The target is a putative outer membrane protein from Rhodobacterales.

Target sequence: MQFFRTMTCVALVGVGAPASAQNTDWSGFYAGGQLEFATADLDNMAGTTLNEGQGLMIGASGGYRFDGGDVVFGVTGAALFGSTSLEPVVPAATPDPTLDMLLRAGIEIGYDLGPVLVTGGLGQTFGVMTDATNSRRTEFGSYFAIGADYMVSDEIMVGAEITRTNLDNFAGSDLSVTSFGIGAAYRF

Starting binder sequence: DALDFIERYFPDDDEFDEMMERMVNNLVAQIREIAELAPGVDPEEVERFIAYLRRAYEEFRAERRRRN

Predicted complex (target, then binder):
């Protein structure tokens, strides 16, 4: 279980946005980038870890939010890139597989705390791995995430997120990825 | 373009097309589910967003086919 703290930036922009001065409106399109620190495990059907690794993933994200008052609903997507080597627990002569890309598309629910939005989300993930024979392997899976965003200004938000990703039956094994991410996004 | 960059990770066009179609369709279904549970959210806004998403996807597909 990973715990993280969202660092709240208190730097207030002195822009007097009239409609948002009393309540933060989280609605609309947004797009930005993120950096994720990922830990991945590849397990056999019995739950024994065969490979494990950690790495850095960088990418882009975006979505749309529907502000329903205290509760915000959203649609989110992301693409994360990196090459995380999955080292075998029992040493082998073959090259390590790598996790190369994660694509996410899903929904989220956020609770509006004013300048902070606390979120939970879930959706689908598509993963790309290079196996030990240097062949690309792909599989669908799912993710669950919790996180928080902070409205730095009317146009800029920053955030942090913990995500759990599962890709079942990935070459006969299960891939799980736990990641901690930080990011920034522009609101339109 | 971010979608062009993503496309490079796929071994062939058919696999990329299948992935995109499946993700878009699943996402639309998920959006409609959450909209049914969403007090205070305008249903017309939800349907406008779904229409935008599908149109954006079809335009992307058309552009890809022109390049191939």
């Amino acid at each position: 279980m990973q715990f993280f703290r969202t660092m709240t930036c208190v730097a207030l922009v002195g822009v007097g946005a009239p409609a948002s001065a009393q309540n933060t409106d989280w609605s609309g399109f947004y797009a930005g980038g993120q950096l994720e620190f990922a830990t991945a495990d590849l397990d056999n059907m019995a739950g024994t870890t065969l490979n494990e690794g950690q790495g850095l993933m960088i990418g882009a994200s975006g979505g749309y939010r529907f502000d329903g008052g205290d509760v915000v609903f959203g649609v989110t997507g992301a693409a994360l890139f990196g090459s995380t080597s999955l080292e075998p627990v029992v040493p082998a002569a073959t090259p390590d597989p790598t996790l190369d890309m994660l694509l996410r598309a899903g929904i989220e629910i956020g609770y509006d705390l004013g300048p902070v939005l606390v979120t939970g989300g879930l959706g689908q993930t598509f993963g790309v791995m290079t196996d030990a024979t240097n062949s690309r392997r792909t599989e669908f899976g799912s993710y669950f995430a919790i996180g928080a965003d902070y409205m730095v200004s009317d146009e800029i938000m920053v955030g942090a997120e913990i995500t759990r990703t599962n890709l079942d039956n990935f070459a006969g094994s299960d891939l799980s990825v736990t990641s901690f991410g930080i990011g920034a996004a522009y609101r339109f | 373009d971010a979608l062009d960059f993503i496309e490079r990770y796929f071994p062939d066009d058919d696999e990329f097309d299948e992935m995109m179609e499946r993700m878009v369709n699943n996402l639309v279904a998920q959006i409609r589910e959450i909209a049914e549970l969403a007090p205070g959210v305008d249903p017309e806004e939800v349907e406008r967003f779904i229409a935008y998403l599908r149109r954006a996807y079809e335009e992307f597909r058309a552009e890809r086919r022109r390049r191939n």

All structures and effects described here come from computation, and none from experiment.

## Trial 1: A2L

A2L is predicted to stabilize the complex. The alanine, near the start of the binder's first helix, has no lasting contact with the target, whereas leucine reaches target F81. The longer hydrophobic side chain probably helps by covering more of that aromatic ring. This variant becomes the parent, the design on which further mutations are made.

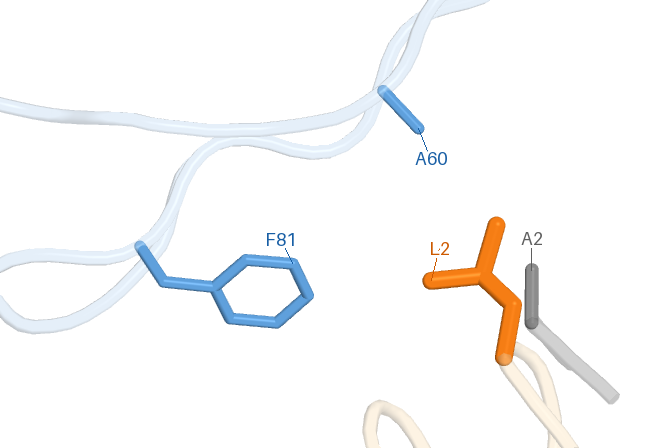
A2L beside target A60 and F81, with the old side chain in gray, the new one in orange and target residues in blue. Only one of the repeated predictions is pictured each time, with dashes for its possible hydrogen bonds; the text counts only contacts that most of the models share.

## Trial 2: I6V+Y9A+E33L

The I6V+Y9A+E33L variant is predicted to bind much more weakly and is dropped. In helix 1, V6 keeps the isoleucine's contacts with target F81, M101 and L103 but loses A79. A9 retains target M101 and makes a backbone hydrogen bond to R136, but gives up the tyrosine's packing against F81, D100 and V128. Position 33, in helix 2, stays off the interface. Thinner packing along helix 1 is the likely cause, though the mutations cannot be judged separately.

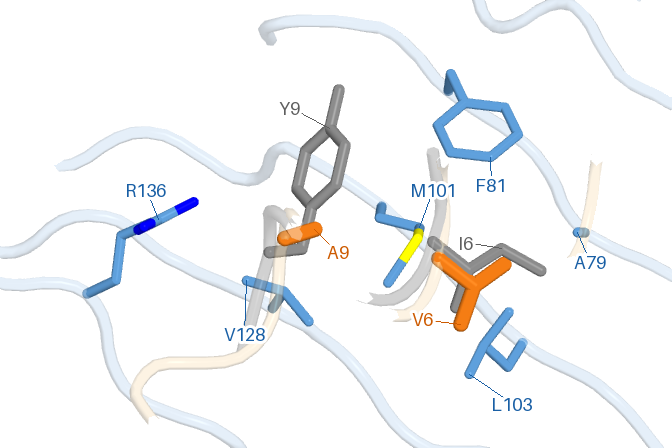
I6V and Y9A with target A79, F81, M101, L103, V128 and R136.

## Trial 3: R8Y+I34V+E45T

R8Y+I34V+E45T ranks far lower than the parent, which is kept. Binder R8 only grazes target R136, while Y8 makes a backbone hydrogen bond to it. In helix 2, V34 meets the same target residues as isoleucine: F73, I107 and I109. In helix 3, T45 still rests on target F66 but lacks the glutamate's hydrogen bond to Y64. That missing bond is a plausible cause, although the other mutations may contribute.

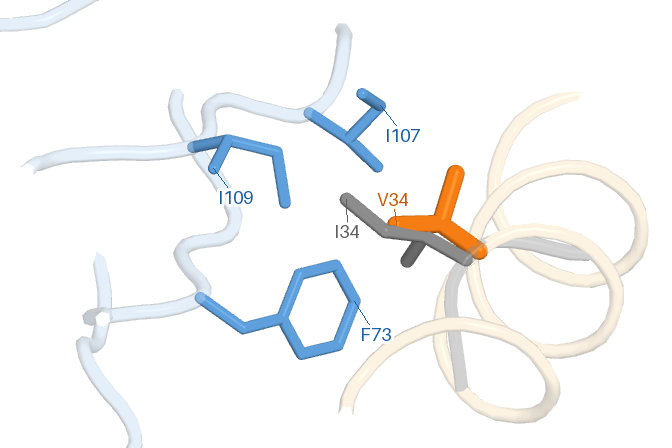
I34V next to target F73, I107 and I109.

## Trial 4: E45I

For E45I alone, the predicted effect is strongly negative. The parent's glutamate hydrogen-bonds to target Y64 and lies against F66; with isoleucine, the binder cannot be placed reliably on the target. A branched hydrocarbon cannot accept a bond from the tyrosine hydroxyl, which suggests that hydrophobic contact is not enough here. E45 stays.

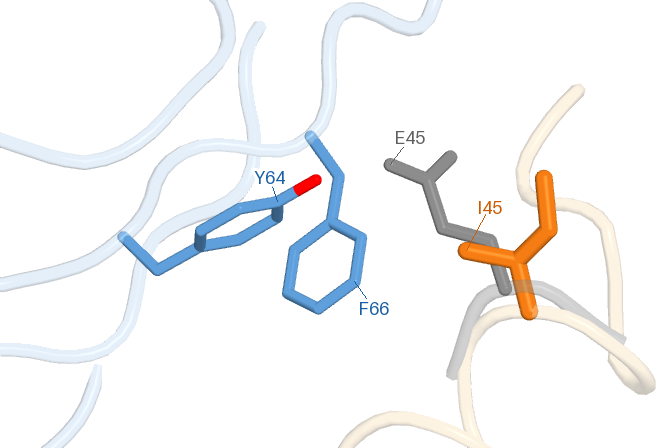
E45I overlaid on the parent's pose, with target Y64 and F66.

## Trial 5: D1S+F49V

D1S+F49V is predicted to weaken binding sharply and is not adopted. Neither residue at the binder's N-terminus engages the target. In helix 3, F49 sits among target F29, Y64, F66 and V75, and the smaller valine reaches only Y64 and F66. The binder also shifts, and its I6 loses target L103. Removing the ring may be what unsettles this parent, but the trial does not isolate it.

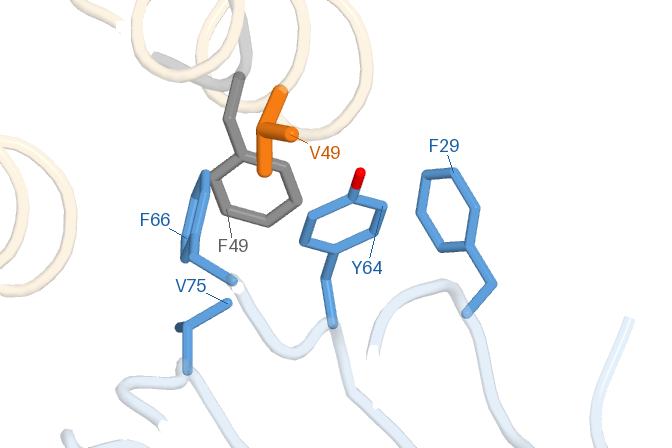
F49V among target F29, Y64, F66 and V75.

## Trial 6: Q30L

Q30L ranks about level with the parent, so the glutamine remains. Both side chains touch target I107 from helix 2, and leucine adds L122. As the binder moves, its F10 and M19 gain target F126 and F140 respectively, and its E15 forms a salt bridge with target R136. Meanwhile binder L2 and I6 lose target F81, and I6 also loses target M101. The gains and losses appear to cancel.

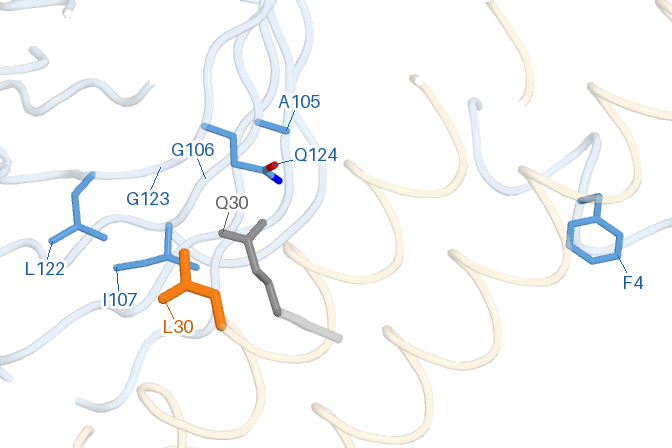
Q30L and nearby target residues, including I107, L122 and Q124.

## Trial 7: F5L+L27A+E45R

F5L+L27A+E45R is predicted to destabilize the complex severely. In the parent, F5 covers target F81, L27 in helix 2 lies over target V75, A105 and G106, and E45 bonds to target Y64. The variant has no dependable bound structure and is discarded. Alanine is probably too short to reach the small target residues under L27, and arginine reverses the charge at 45, but their shares of the loss are unknown.

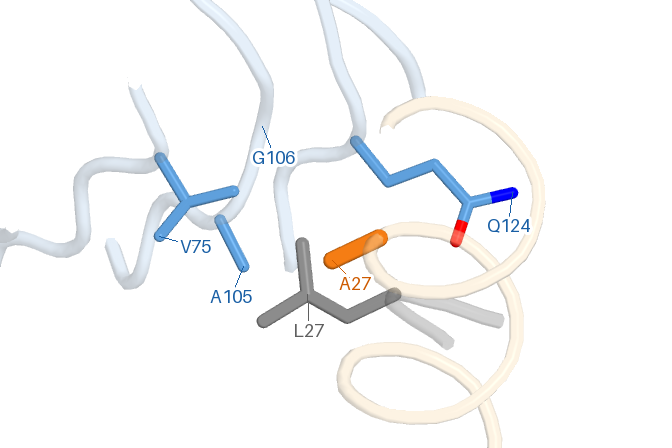
L27A with target V75, A105, G106 and Q124.

## Trial 8: F5K+Q30I+E45M

With F5K+Q30I+E45M, the design ranks far lower, and the parent stands. The original side chains contact target F81, I107 and the Y64/F66 pair respectively; the variant's placement is too uncertain to assign contacts. Lysine brings a charge to a position facing an aromatic ring, and methionine lacks the glutamate's carboxylate. Either could be costly, and a role for Q30I cannot be excluded.

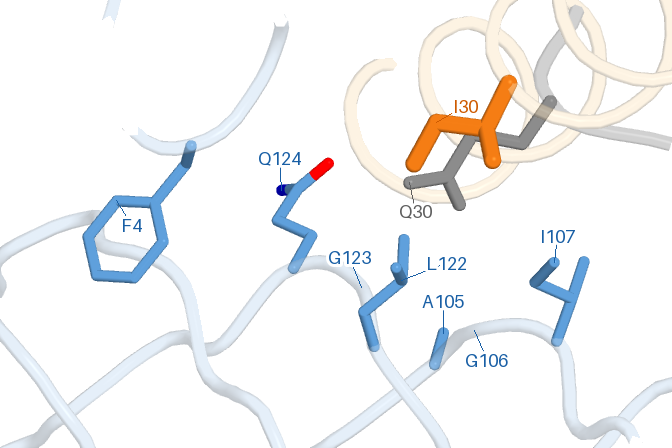
Q30I and its target surroundings, including I107, L122 and Q124.

## Trial 9: Y9L+M19F

Y9L+M19F has a large negative predicted effect and is set aside. In the parent, Y9 spans target F81, D100, M101 and V128, while M19 in helix 2 lies against target L103 and F126. No trustworthy binding mode emerges for the variant. Leucine may cover too little of the tyrosine's patch, or a rigid phenylalanine may fit poorly where a flexible methionine sits.

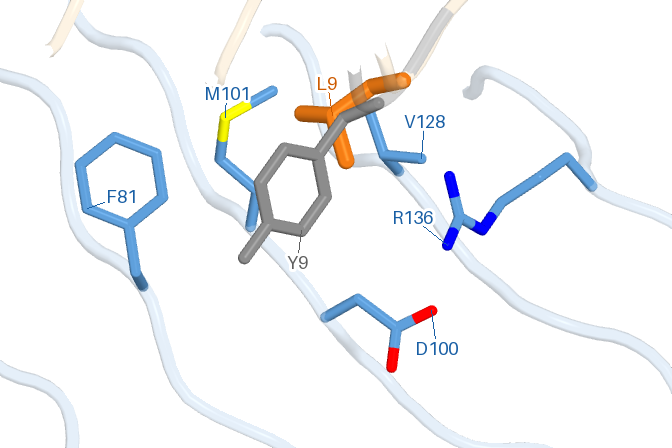
Y9L overlaid on the parent's pose, with target F81, D100, M101, V128 and R136.

## Trial 10: F10G+F49L

The F10G+F49L variant is predicted to bind far more weakly. F10, in the loop after helix 1, contacts target M101, L103, V128 and T138; glycine offers only a backbone hydrogen bond to R136. L49 keeps target F29, Y64 and F66 but loses V75. Binder I6 and Y9 also come off target M101, and I6 off target L103, which new contacts with target G82 and F140 apparently do not offset. Lost bulk and a looser loop may both matter. Neither mutation is kept.

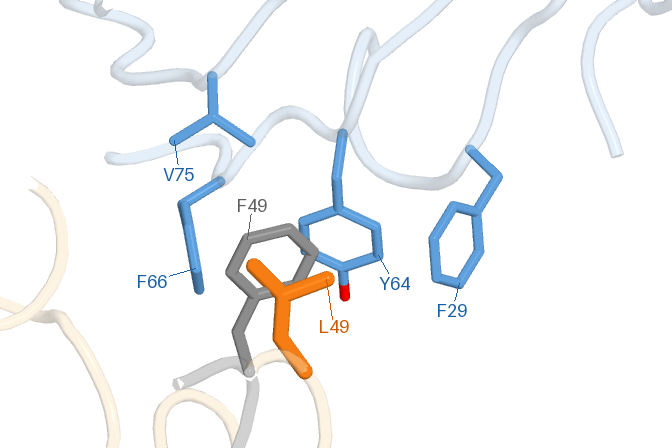
F49L with target F29, Y64, F66 and V75.

## Trial 11: Y9I+E45D

Y9I+E45D is predicted to weaken binding greatly, leaving the parent in place. It replaces both the ring that spans target F81, D100, M101 and V128 and the glutamate that bonds to target Y64, and the resulting complex cannot be modelled with confidence. Aspartate preserves the charge but is shorter, so reach may matter at 45. The loss of the tyrosine could equally explain the result.

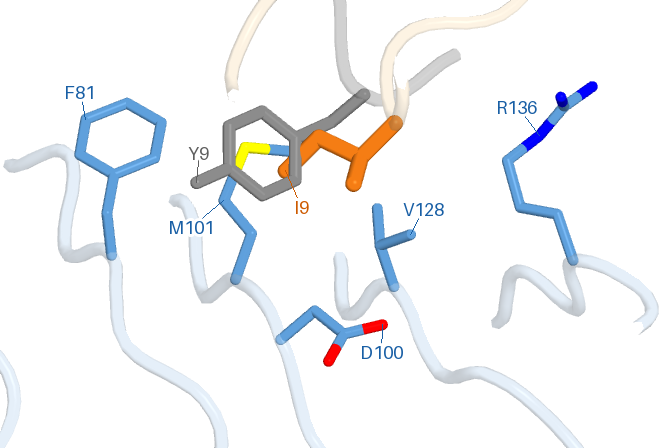
Y9I near target F81, D100, M101, V128 and R136.

## Trial 12: I34G+E63D

I34G+E63D is predicted to strengthen binding. I34 packs against target F73, I107 and I109, which glycine hardly touches, and position 63 in helix 3 has no persistent contact either way. The binder settles differently: its A35 gains target F73, its M23 gains target F140, and its F10 trades target L103 and T138 for F126, which binder R22 releases. Removing bulk may let helix 2 seat better, despite glycine's usual cost in a helix, but the contacts give no clear explanation and neither mutation is tested alone. Both enter the new parent.

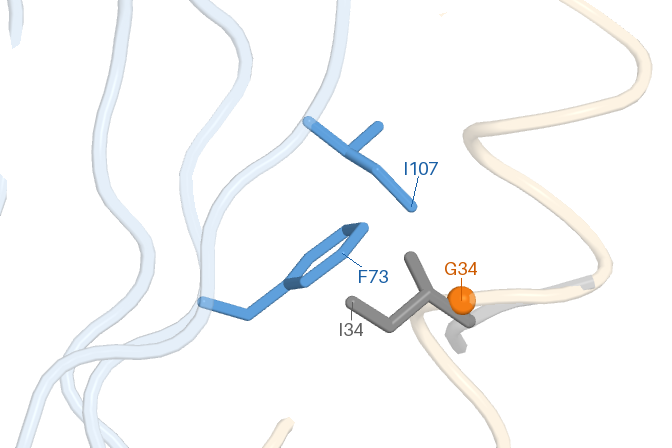
I34G beside target F73 and I107.

## Trial 13: M20K

M20K ranks lower than the new parent and is not carried forward. Neither methionine nor lysine makes a stable target contact from this helix 2 position, and the only gain elsewhere is a hydrogen bond from binder E15 to target T138. The contacts do not explain the decline.

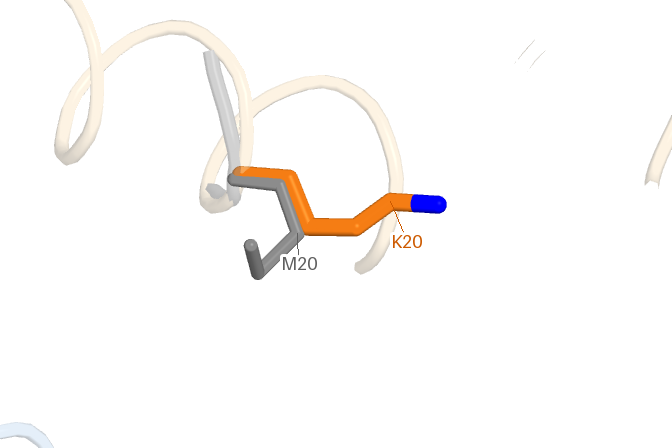
M20K, with no target residue near enough to be drawn.

## Trial 14: F5H+R22L+E45S

The predicted effect of F5H+R22L+E45S is strongly negative, so the parent is unchanged. There, F5 meets target F81, R22 in helix 2 lies against target F140, and E45 engages target Y64 and F66. Where the variant would sit is unclear. Serine can form hydrogen bonds but may fall short of Y64, in keeping with the earlier losses involving position 45. The other two mutations may add to the cost.

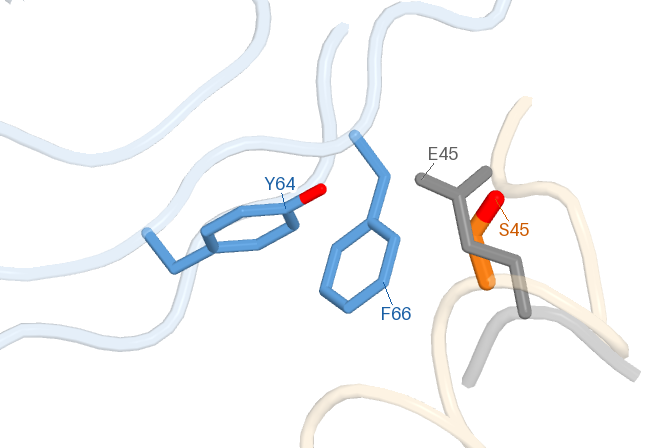
E45S overlaid on the parent's pose, with target Y64 and F66.

## Trial 15: F49V

F49V on its own is predicted to leave binding about the same, and F49 is retained. As in trial 5, valine holds target Y64 and F66 and loses F29 and V75. This time binder F10 regains target L103 and T138, and binder E15 hydrogen-bonds to T138, which may compensate. The cost of losing the ring seems to depend on the rest of the binder, since trial 5 lacks I34G+E63D and includes D1S.

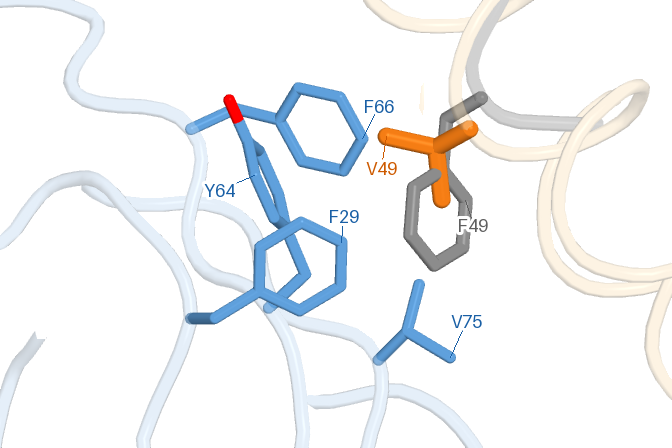
F49V surrounded by target F29, Y64, F66 and V75.

## Trial 16: Y52F

The predicted effect of Y52F is roughly neutral. From helix 3, either ring rests on target F29, suggesting that the hydroxyl adds little to this aromatic contact. The parent keeps its tyrosine.

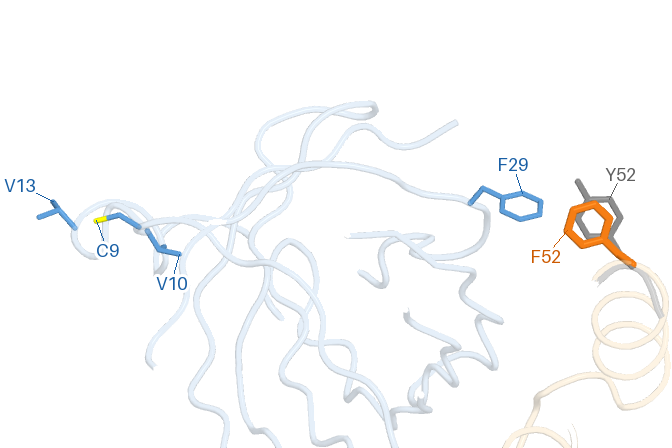
Y52F with target C9, V10, V13 and F29.

## Trial 17: D1S+F5A+P11D

The D1S+F5A+P11D variant is predicted to bind more tightly. Position 1 remains free of lasting contacts, A5 still touches target F81 despite its small size, and binder L2 gains target A60. In the loop after helix 1, P11 has no steady partner, whereas D11 forms a salt bridge with target R136. This charge pairing is a plausible source of the gain, though repacking around helix 1 may share in it. All three mutations are kept.

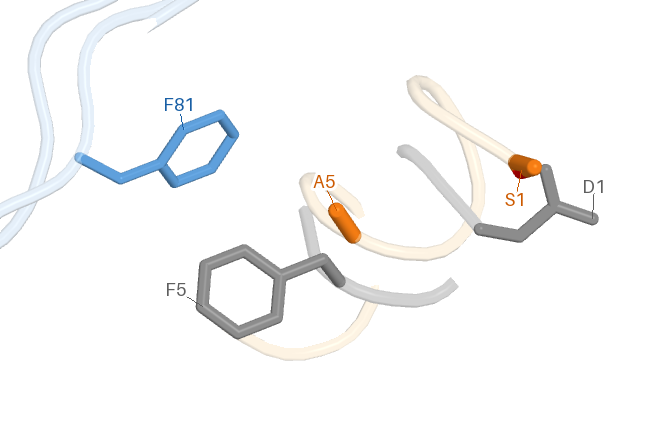
F5A and D1S, shown with target F81.

## The resulting design

The best design is the one from trial 17, carrying D1S+A2L+F5A+P11D+I34G+E63D. It ranks far higher than the starting binder, and its interface is predicted with confidence.

Final binder sequence: SLLDAIERYFDDDDEFDEMMERMVNNLVAQIREGAELAPGVDPEEVERFIAYLRRAYEEFRADRRRRN

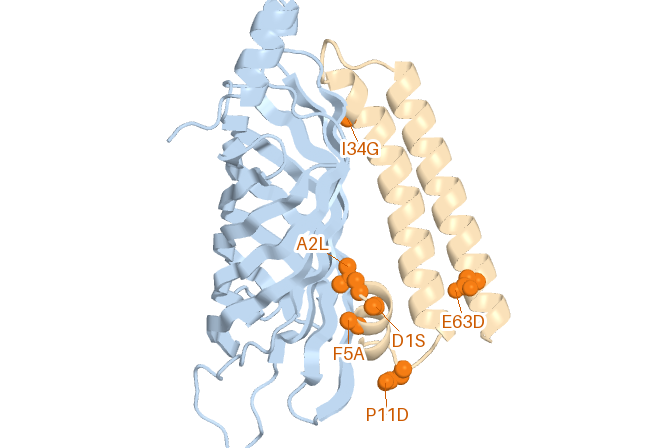
The whole final complex, with the target in pale blue, the binder in pale orange and side chains that differ from the start as orange spheres.

## What the target wants from a binder

The predictions favor hydrophobic coverage of the target's strands, together with a few well-placed polar groups. In helix 1, binder L2, I6 and Y9 gather around target F81, with I6 and Y9 extending to target M101. Leucine at 2 is the only gain traced to a single mutation, and alanine is tolerated at 5. Nearby, acidic residues at binder positions 11 and 15 pair with target R136.

Along helix 2, binder M19, M23, L27 and I31 supply nonpolar packing from target F140 across to V75 and F73, and binder N26 hydrogen-bonds to target Q124. Position 34 needs no bulk: glycine, introduced with E63D, is favored. In helix 3, the predictions favor glutamate at 45, bonded to target Y64. Either tyrosine or phenylalanine serves at 52, and phenylalanine is the safer choice at 49, where valine is tolerated in only one of two backgrounds.

The clearest change to avoid is replacing binder E45, since every variant that does so ranks far lower, although only E45I isolates the position. Lysine at 20 is also disfavored. Removing the rings at 9 or 10, or shortening I6 or L27, looks risky, but that evidence comes only from combined mutations.